The site on this target posed a mixed chemical problem. Most of it was helical, with phenylalanine, isoleucine, leucine and valine side chains forming a greasy surface that had to be covered. Around that surface lay arginines and lysine, a few acidic residues, and serine and glycine positions where the backbone could be reached. A binder therefore needed nonpolar bulk in the middle and well-placed polar or acidic groups at the edges. The target was a plasmid stabilization system protein from the Patescibacteria group, and the binder was an antibody Fv. None of what follows has been tested at the bench: the structures and the outcomes alike were computed by models.

Target sequence: MQHFLSKQFEKSFSKLSRGVKSKAIGQLTIFVVDHMDVRLNNHSLAGKWSNYRSINITGNIRAIYIEVNENTARFVDIGSHPKLYG

Starting Fv, heavy chain (HC) and light chain (LC): VH: EVQLVESGGDLVKPGGSLKLSCAASGFTFSSYSISWVRQTPDKRLEWVATISDDGSYTYYPDTVKGRFTISRDNAKNTLYLQMSSLKSEDTAMYYCTRTDMPTSDDDEMKAYWGQGTSVTVSS VL: NIMMTQSPSSLAVSAGEKVTMNCKSSQSSSYASINGLLFAWYQQKPGQSPKLLIYWASYRASGVPDRFTGSGSGTDFTLTISSVQTEDLAVYYCHQPGFSPTSTFGGGTKLEIK

Residues were numbered sequentially along each chain as shown, not by an antibody scheme. In the starting design, the first incumbent, LC CDR1 supplied much of the nonpolar contact. LC I34 sat against target L5, I25 and L28, LC L37 against L5 and F13, and LC L38 against I25. LC W56 and LC Y59 covered target R18 and its neighbors, while LC F99 lay on T29 and V32. From the heavy chain, Y57 met target V33, M101 met I25, and P102 and D105 hydrogen-bonded near the start of the second helix.

The first mutant carried HC D107->N and LC A32->P. It was predicted to be deleterious, so the incumbent stayed. HC D107 had only grazed target R18, whereas LC A32 had shared a backbone-to-backbone hydrogen bond with target L5. The mutant's modelled interface was too uncertain to read. Proline stiffens a backbone and may have disturbed that stretch of CDR1, but the pair was not separated.

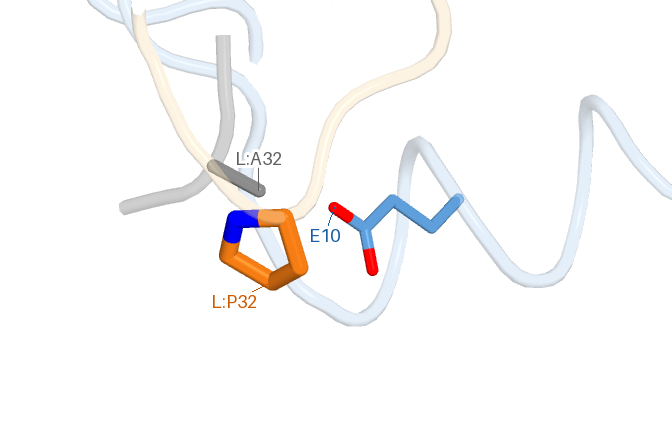
LC A32->P near target E10, with the old side chain in gray, the new one in orange and the target's residue in blue. These views use one predicted model apiece and draw its polar contacts as dashes; the discussion ignores those that don't recur across predictions.

The next mutant had a single replacement, LC A32->G. It was predicted to be neutral, and the incumbent was kept. The backbone hydrogen bond to target L5 was no longer seen, and G32 lightly touched E10 instead. Elsewhere, LC Y31 gained a hydrogen bond to H3 while LC W56 lost its contact with S22. Alanine's small side chain had made no contact of its own, which probably explains why it could be spared.

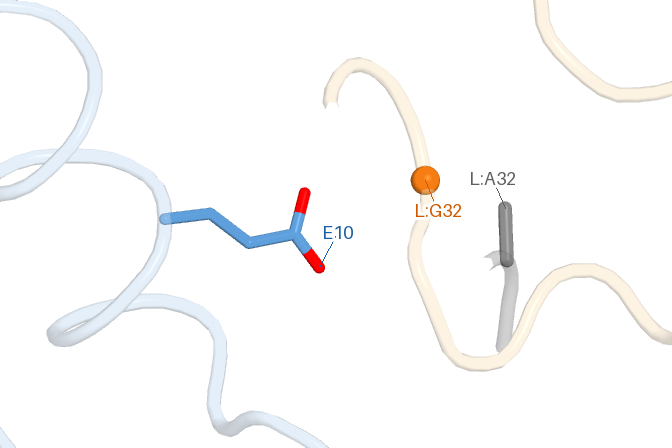
LC A32->G near target E10, with the old binder laid onto the new pose.

HC T103->R, tried alone in CDR3, was likewise computed to be neutral, leaving the incumbent in place. T103 had no steady contact with the target, and R103 only brushed G19. Around it, HC Y57 gained a hydrogen bond to target D37, LC S33 gained one to E10, and LC F99 reached L28, while LC W56 again lost S22. The new positive charge found no acidic partner, which may be why the longer side chain brought so little.

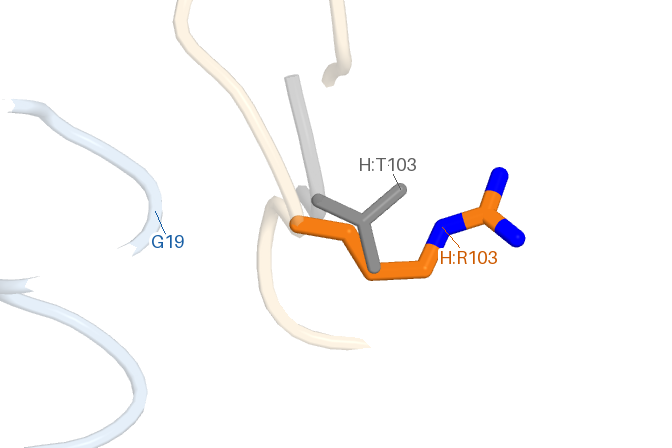
HC T103->R near target G19, with the old binder laid onto the new pose.

LC A32->S and LC L37->N were then combined in one mutant. The pair was predicted to be damaging and was not carried forward. In the incumbent, A32 held the backbone hydrogen bond to target L5, and L37 lay against L5 and F13. No reliable contacts could be read for S32 or N37. The old contacts did not settle which replacement mattered, or why.

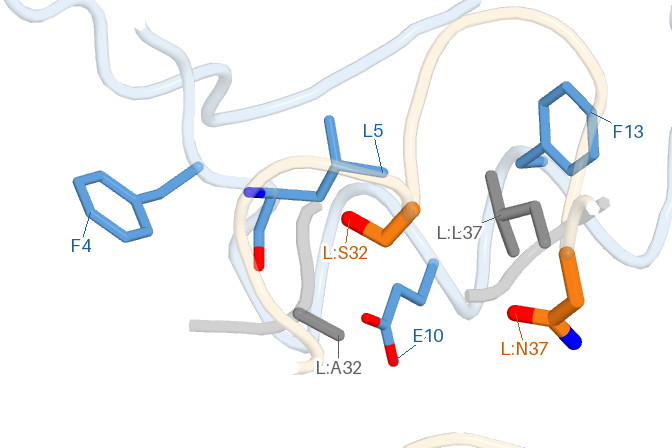
LC L37->N and LC A32->S near target F4, L5, E10 and F13, with the variant laid onto the earlier design's pose.

Another double mutant changed LC L37->K and LC F99->T. It was computed to be unfavorable, and the incumbent did not change. L37 had covered target L5 and F13, and F99, in CDR3, had covered T29 and V32. The model gave no dependable placement for the new side chains. Threonine is smaller than phenylalanine and has no ring, so lost nonpolar cover is a plausible cause, though the lysine may have contributed.

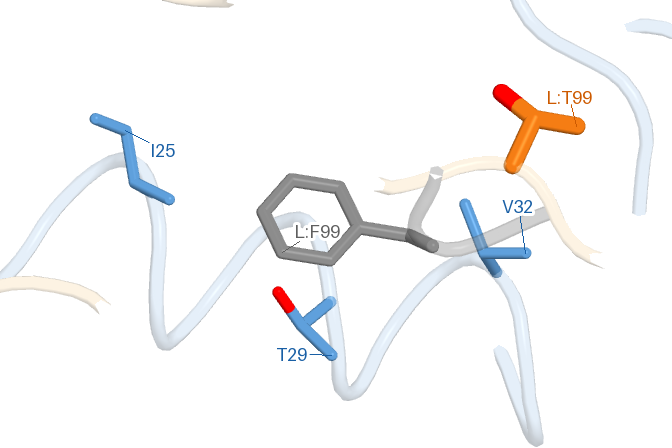
LC F99->T near target I25, T29 and V32, with the variant laid onto the earlier design's pose.

In HC CDR3, T103->S was paired with D105->L. This mutant was predicted to be deleterious, and the incumbent was retained. T103 had touched nothing steadily, but the side chain of D105 had hydrogen-bonded to the backbone of target G19. The mutant's own contacts could not be trusted. Leucine's side chain cannot form a hydrogen bond, which probably hurt, although D105->L was not tested alone.

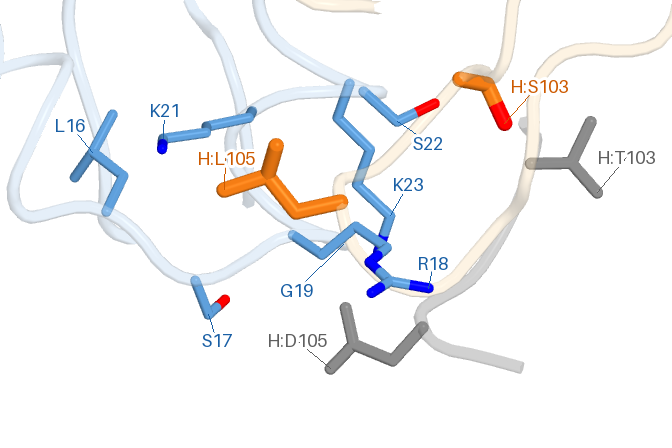
HC D105->L and HC T103->S near target residues L16 to K23, with the variant laid onto the earlier design's pose.

LC A32->V and LC I34->D came next, both in CDR1. Together they were predicted to be damaging, so the incumbent remained. A32 had its backbone bond to target L5. I34 had a backbone hydrogen bond to H3, and its side chain lay among L5, I25 and L28. How the mutant would sit was left unresolved. A charged aspartate is poorly suited to such nonpolar company, which may account for the loss, but V32 was changed at the same time.

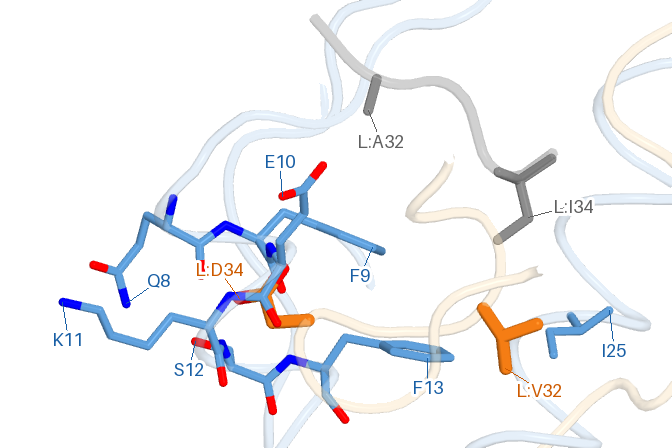
LC I34->D and LC A32->V near target Q8 to F13 and I25, with the variant laid onto the earlier design's pose.

A single replacement at the same position, LC I34->Q, followed. It too was computed to be unfavorable, and the incumbent stood. The old contacts were the same: the backbone bond to target H3 and the side chain's cover of L5, I25 and L28. The new ones could not be read with confidence. Glutamine is uncharged but polar, so this result suggests that position 34 needed a nonpolar side chain, not merely one without charge.

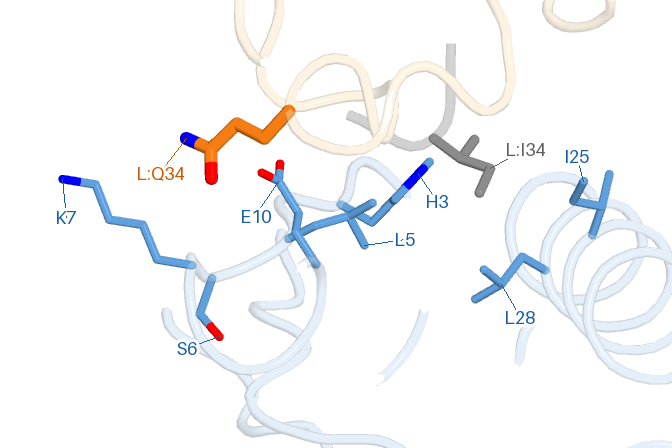
LC I34->Q near target H3, L5, S6, K7, E10, I25 and L28, with the variant laid onto the earlier design's pose.

The following mutant joined LC Y31->S to LC L38->P. It was predicted to be deleterious and was set aside in favor of the incumbent. Y31 had rested on target F4, and L38 on I25. Nothing firm could be said about where S31 and P38 went. Both replacements gave up nonpolar surface, a likely reason for the loss, but their shares could not be told apart.

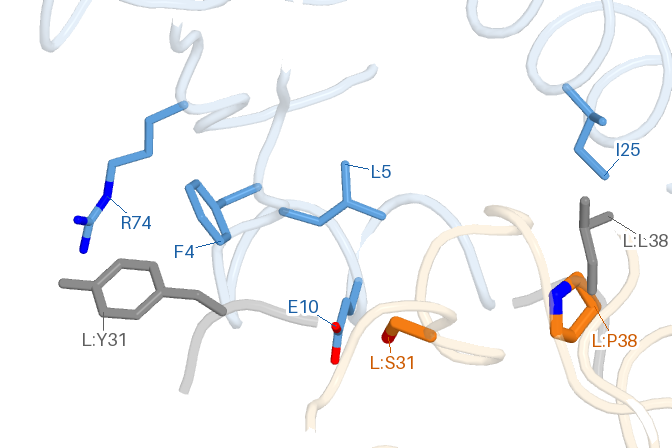
LC Y31->S and LC L38->P near target F4, L5, E10, I25 and R74, with the variant laid onto the earlier design's pose.

On the heavy chain, Y59->M in CDR2 was tried with D105->E in CDR3. The combination was computed to be unfavorable, and the incumbent held its place. Y59 had made only slight contact with target V33, while the side chain of D105 had bonded to the backbone of G19. The mutant's interface was again uncertain. Glutamate keeps the negative charge but is longer, and that extra length may have fitted poorly; Y59->M could also have played a part.

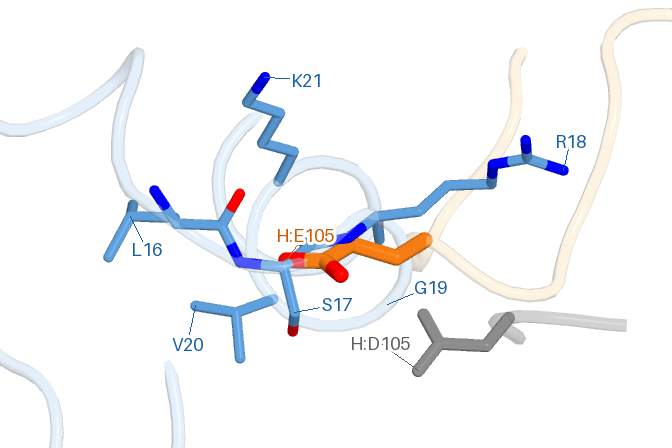
HC D105->E near target L16 to K21, with the variant laid onto the earlier design's pose.

LC L37->I was next combined with LC Y55->Q, a framework replacement. The mutant was predicted to be damaging, and the incumbent was unchanged. L37 had covered target L5 and F13, and Y55 had lightly touched R18. No secure contacts were modelled afterwards. Isoleucine is as nonpolar as leucine, so polarity at 37 cannot explain the drop, and the contacts did not show which replacement was responsible.

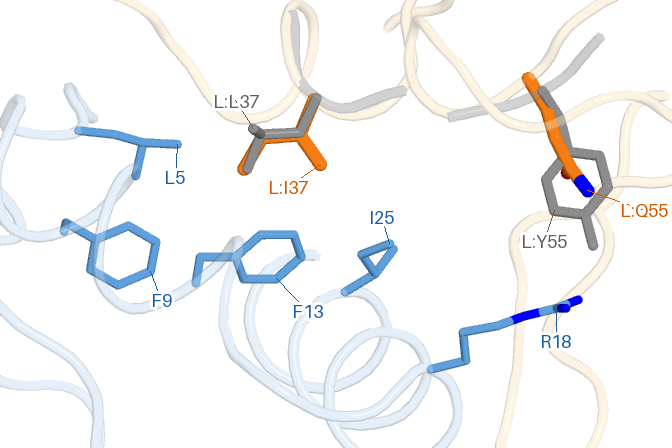
LC L37->I and LC Y55->Q near target L5, F9, F13, R18 and I25.

LC G98->N, a single replacement in CDR3, was predicted to be beneficial, and this mutant became the new incumbent. Neither G98 nor N98 had a steady contact with the target. The differences lay nearby: HC D105 gained a hydrogen bond to target S17, and LC F99 extended its contact to L28. Asparagine is less flexible than glycine and may have steadied the loop beside F99, an indirect effect at most.

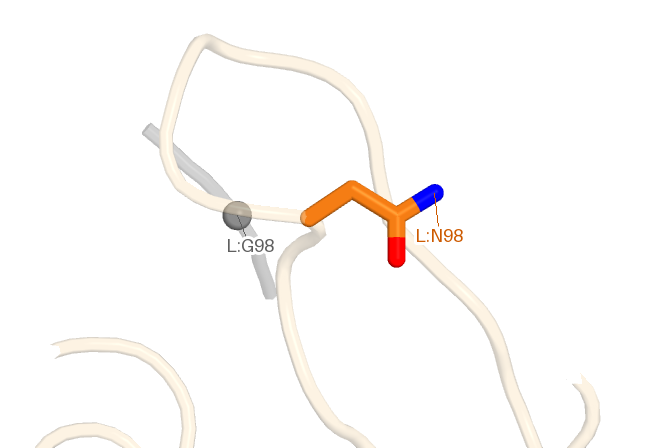
LC G98->N, with no target residue close enough to be drawn.

HC T103->R returned in this new background, now with LC P97->T. The pair was predicted to be advantageous and became the incumbent. R103 lightly touched target G19, and neither P97 nor T97 had a steady contact. The whole pose shifted. HC Y57 moved onto R39, HC D105 settled against S17, and LC S33 met E10. In exchange, HC M101 lost I25, and D105 lost its hydrogen bonds to S17 and to the backbone of G19. This mixed exchange did not explain the gain, nor did it show which replacement earned it.

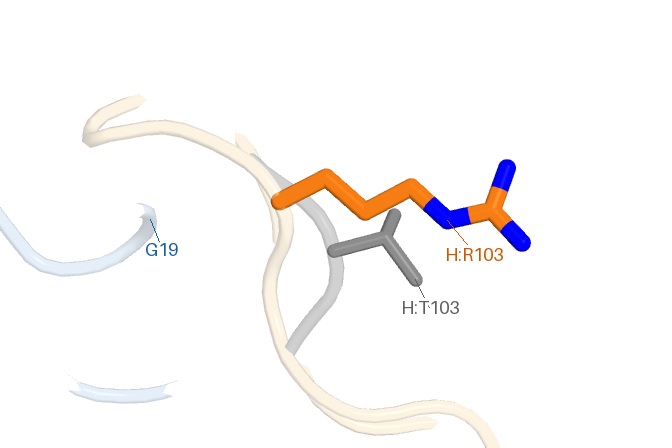
HC T103->R near target G19.

HC D105->E was then tried again, this time with LC L38->W. The mutant was computed to be strongly unfavorable, and the incumbent was kept. D105 now lay against target S17 and hydrogen-bonded through its side chain to the backbone of R18, while L38 still covered I25. No believable new arrangement emerged. Both new side chains are larger than the old ones, so crowding is a reasonable suspicion, but the two were not separated.

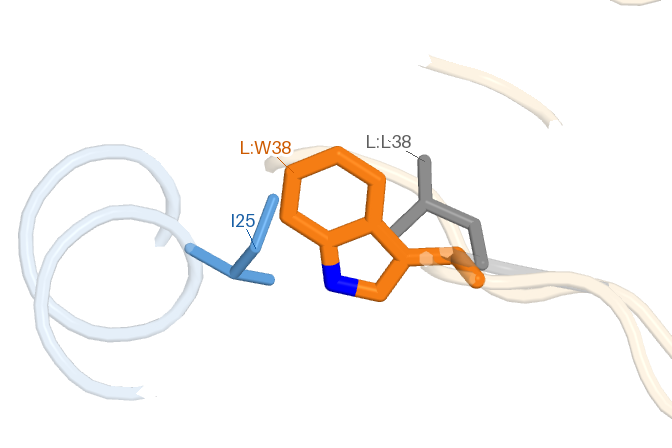
LC L38->W near target I25, with the variant laid onto the earlier design's pose.

LC A32->G and LC L37->N were combined in the next mutant. It was predicted to be highly beneficial and replaced the incumbent. A32 had no steady contact in the shifted pose, and G32 slightly touched target E10. L37 had covered F13 and K21; N37 kept only F13. HC Y57 moved from R39 to V33, and HC M101 gained S22 and I25, while LC Y31 lost a hydrogen bond to the backbone of H3 and LC S33 lost its packing against E10. The renewed heavy-chain cover of V33 and I25 may have helped, but the credit belonged to the pair.

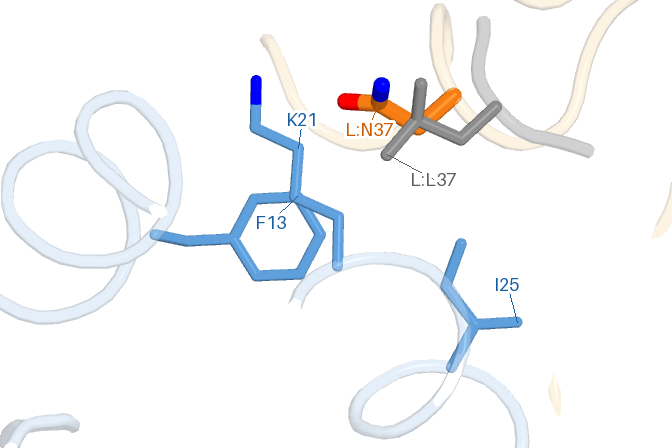
LC L37->N near target F13, K21 and I25.

HC P102->G and LC S33->I made up the following mutant. It was predicted to be severely damaging, and the incumbent remained. P102 had lain against target R18 and used its backbone to hydrogen-bond S22. S33 had bonded to E10 through both its backbone and its side chain. The mutant's contacts could not be established. Isoleucine's side chain cannot hydrogen-bond to E10, a likely part of the cost, though P102->G was not ruled out.

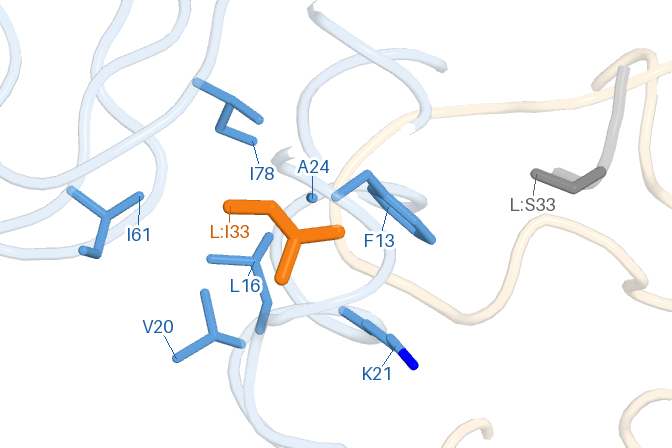
LC S33->I near target F13, L16, V20, K21, A24, I61 and I78, with the variant laid onto the earlier design's pose.

The overall best was therefore the mutant carrying LC G98->N, HC T103->R, LC P97->T, LC A32->G and LC L37->N, predicted to be far better than the starting design.

Final Fv, heavy and light chains: VH: EVQLVESGGDLVKPGGSLKLSCAASGFTFSSYSISWVRQTPDKRLEWVATISDDGSYTYYPDTVKGRFTISRDNAKNTLYLQMSSLKSEDTAMYYCTRTDMPRSDDDEMKAYWGQGTSVTVSS VL: NIMMTQSPSSLAVSAGEKVTMNCKSSQSSSYGSINGNLFAWYQQKPGQSPKLLIYWASYRASGVPDRFTGSGSGTDFTLTISSVQTEDLAVYYCHQTNFSPTSTFGGGTKLEIK

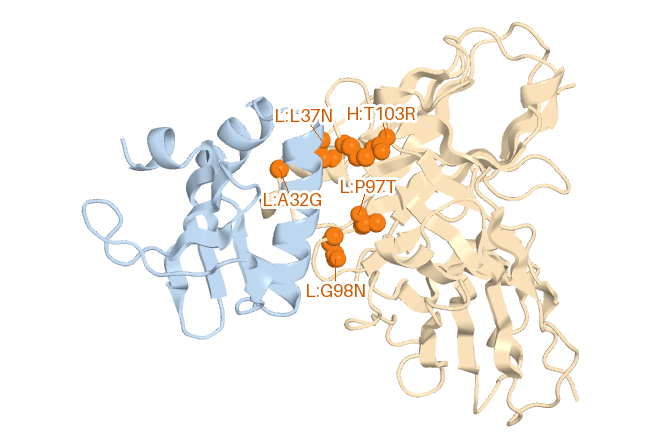
The whole final complex, with the target in pale blue, the binder in pale orange, and the side chains that differ from the start as orange spheres.

For this target, the predictions favored a nonpolar core from the light chain. Position 34 gave the clearest lesson: isoleucine, which finally sat among target F9, E10 and F13, was preferred to glutamine on its own and to aspartate in a pair. LC L38 on I25 and LC F99 on H3, I25, L28 and V32 looked worth keeping as leucine and phenylalanine, though their replacements were only tested in company. The same doubt applied to the aromatic ring of LC Y31, which ended on H3 and L5.

The polar edges asked for precision. HC D105 met S17 and R18, and neither leucine nor the longer glutamate succeeded there, always alongside another change. LC S33 suited E10 as a small hydrogen-bonding residue, and HC P102 served R18 and S22. LC W56, Y59 and Y55 covered R18, with W56 also reaching K21, while HC Y57 joined V33 to D37; of these, only Y55 was varied, and then in a pair.

LC position 32 favored something small: glycine was neutral alone and part of the best design, while proline, valine and serine appeared only in failed pairs. Position 37 depended on its surroundings, since asparagine failed beside S32 in the starting design yet succeeded beside G32 later. Nor was direct contact essential, as LC G98->N showed by itself. The predictions advised against polar or charged side chains at LC 34, and urged caution with bulkier or shorter substitutes at positions already making good contacts.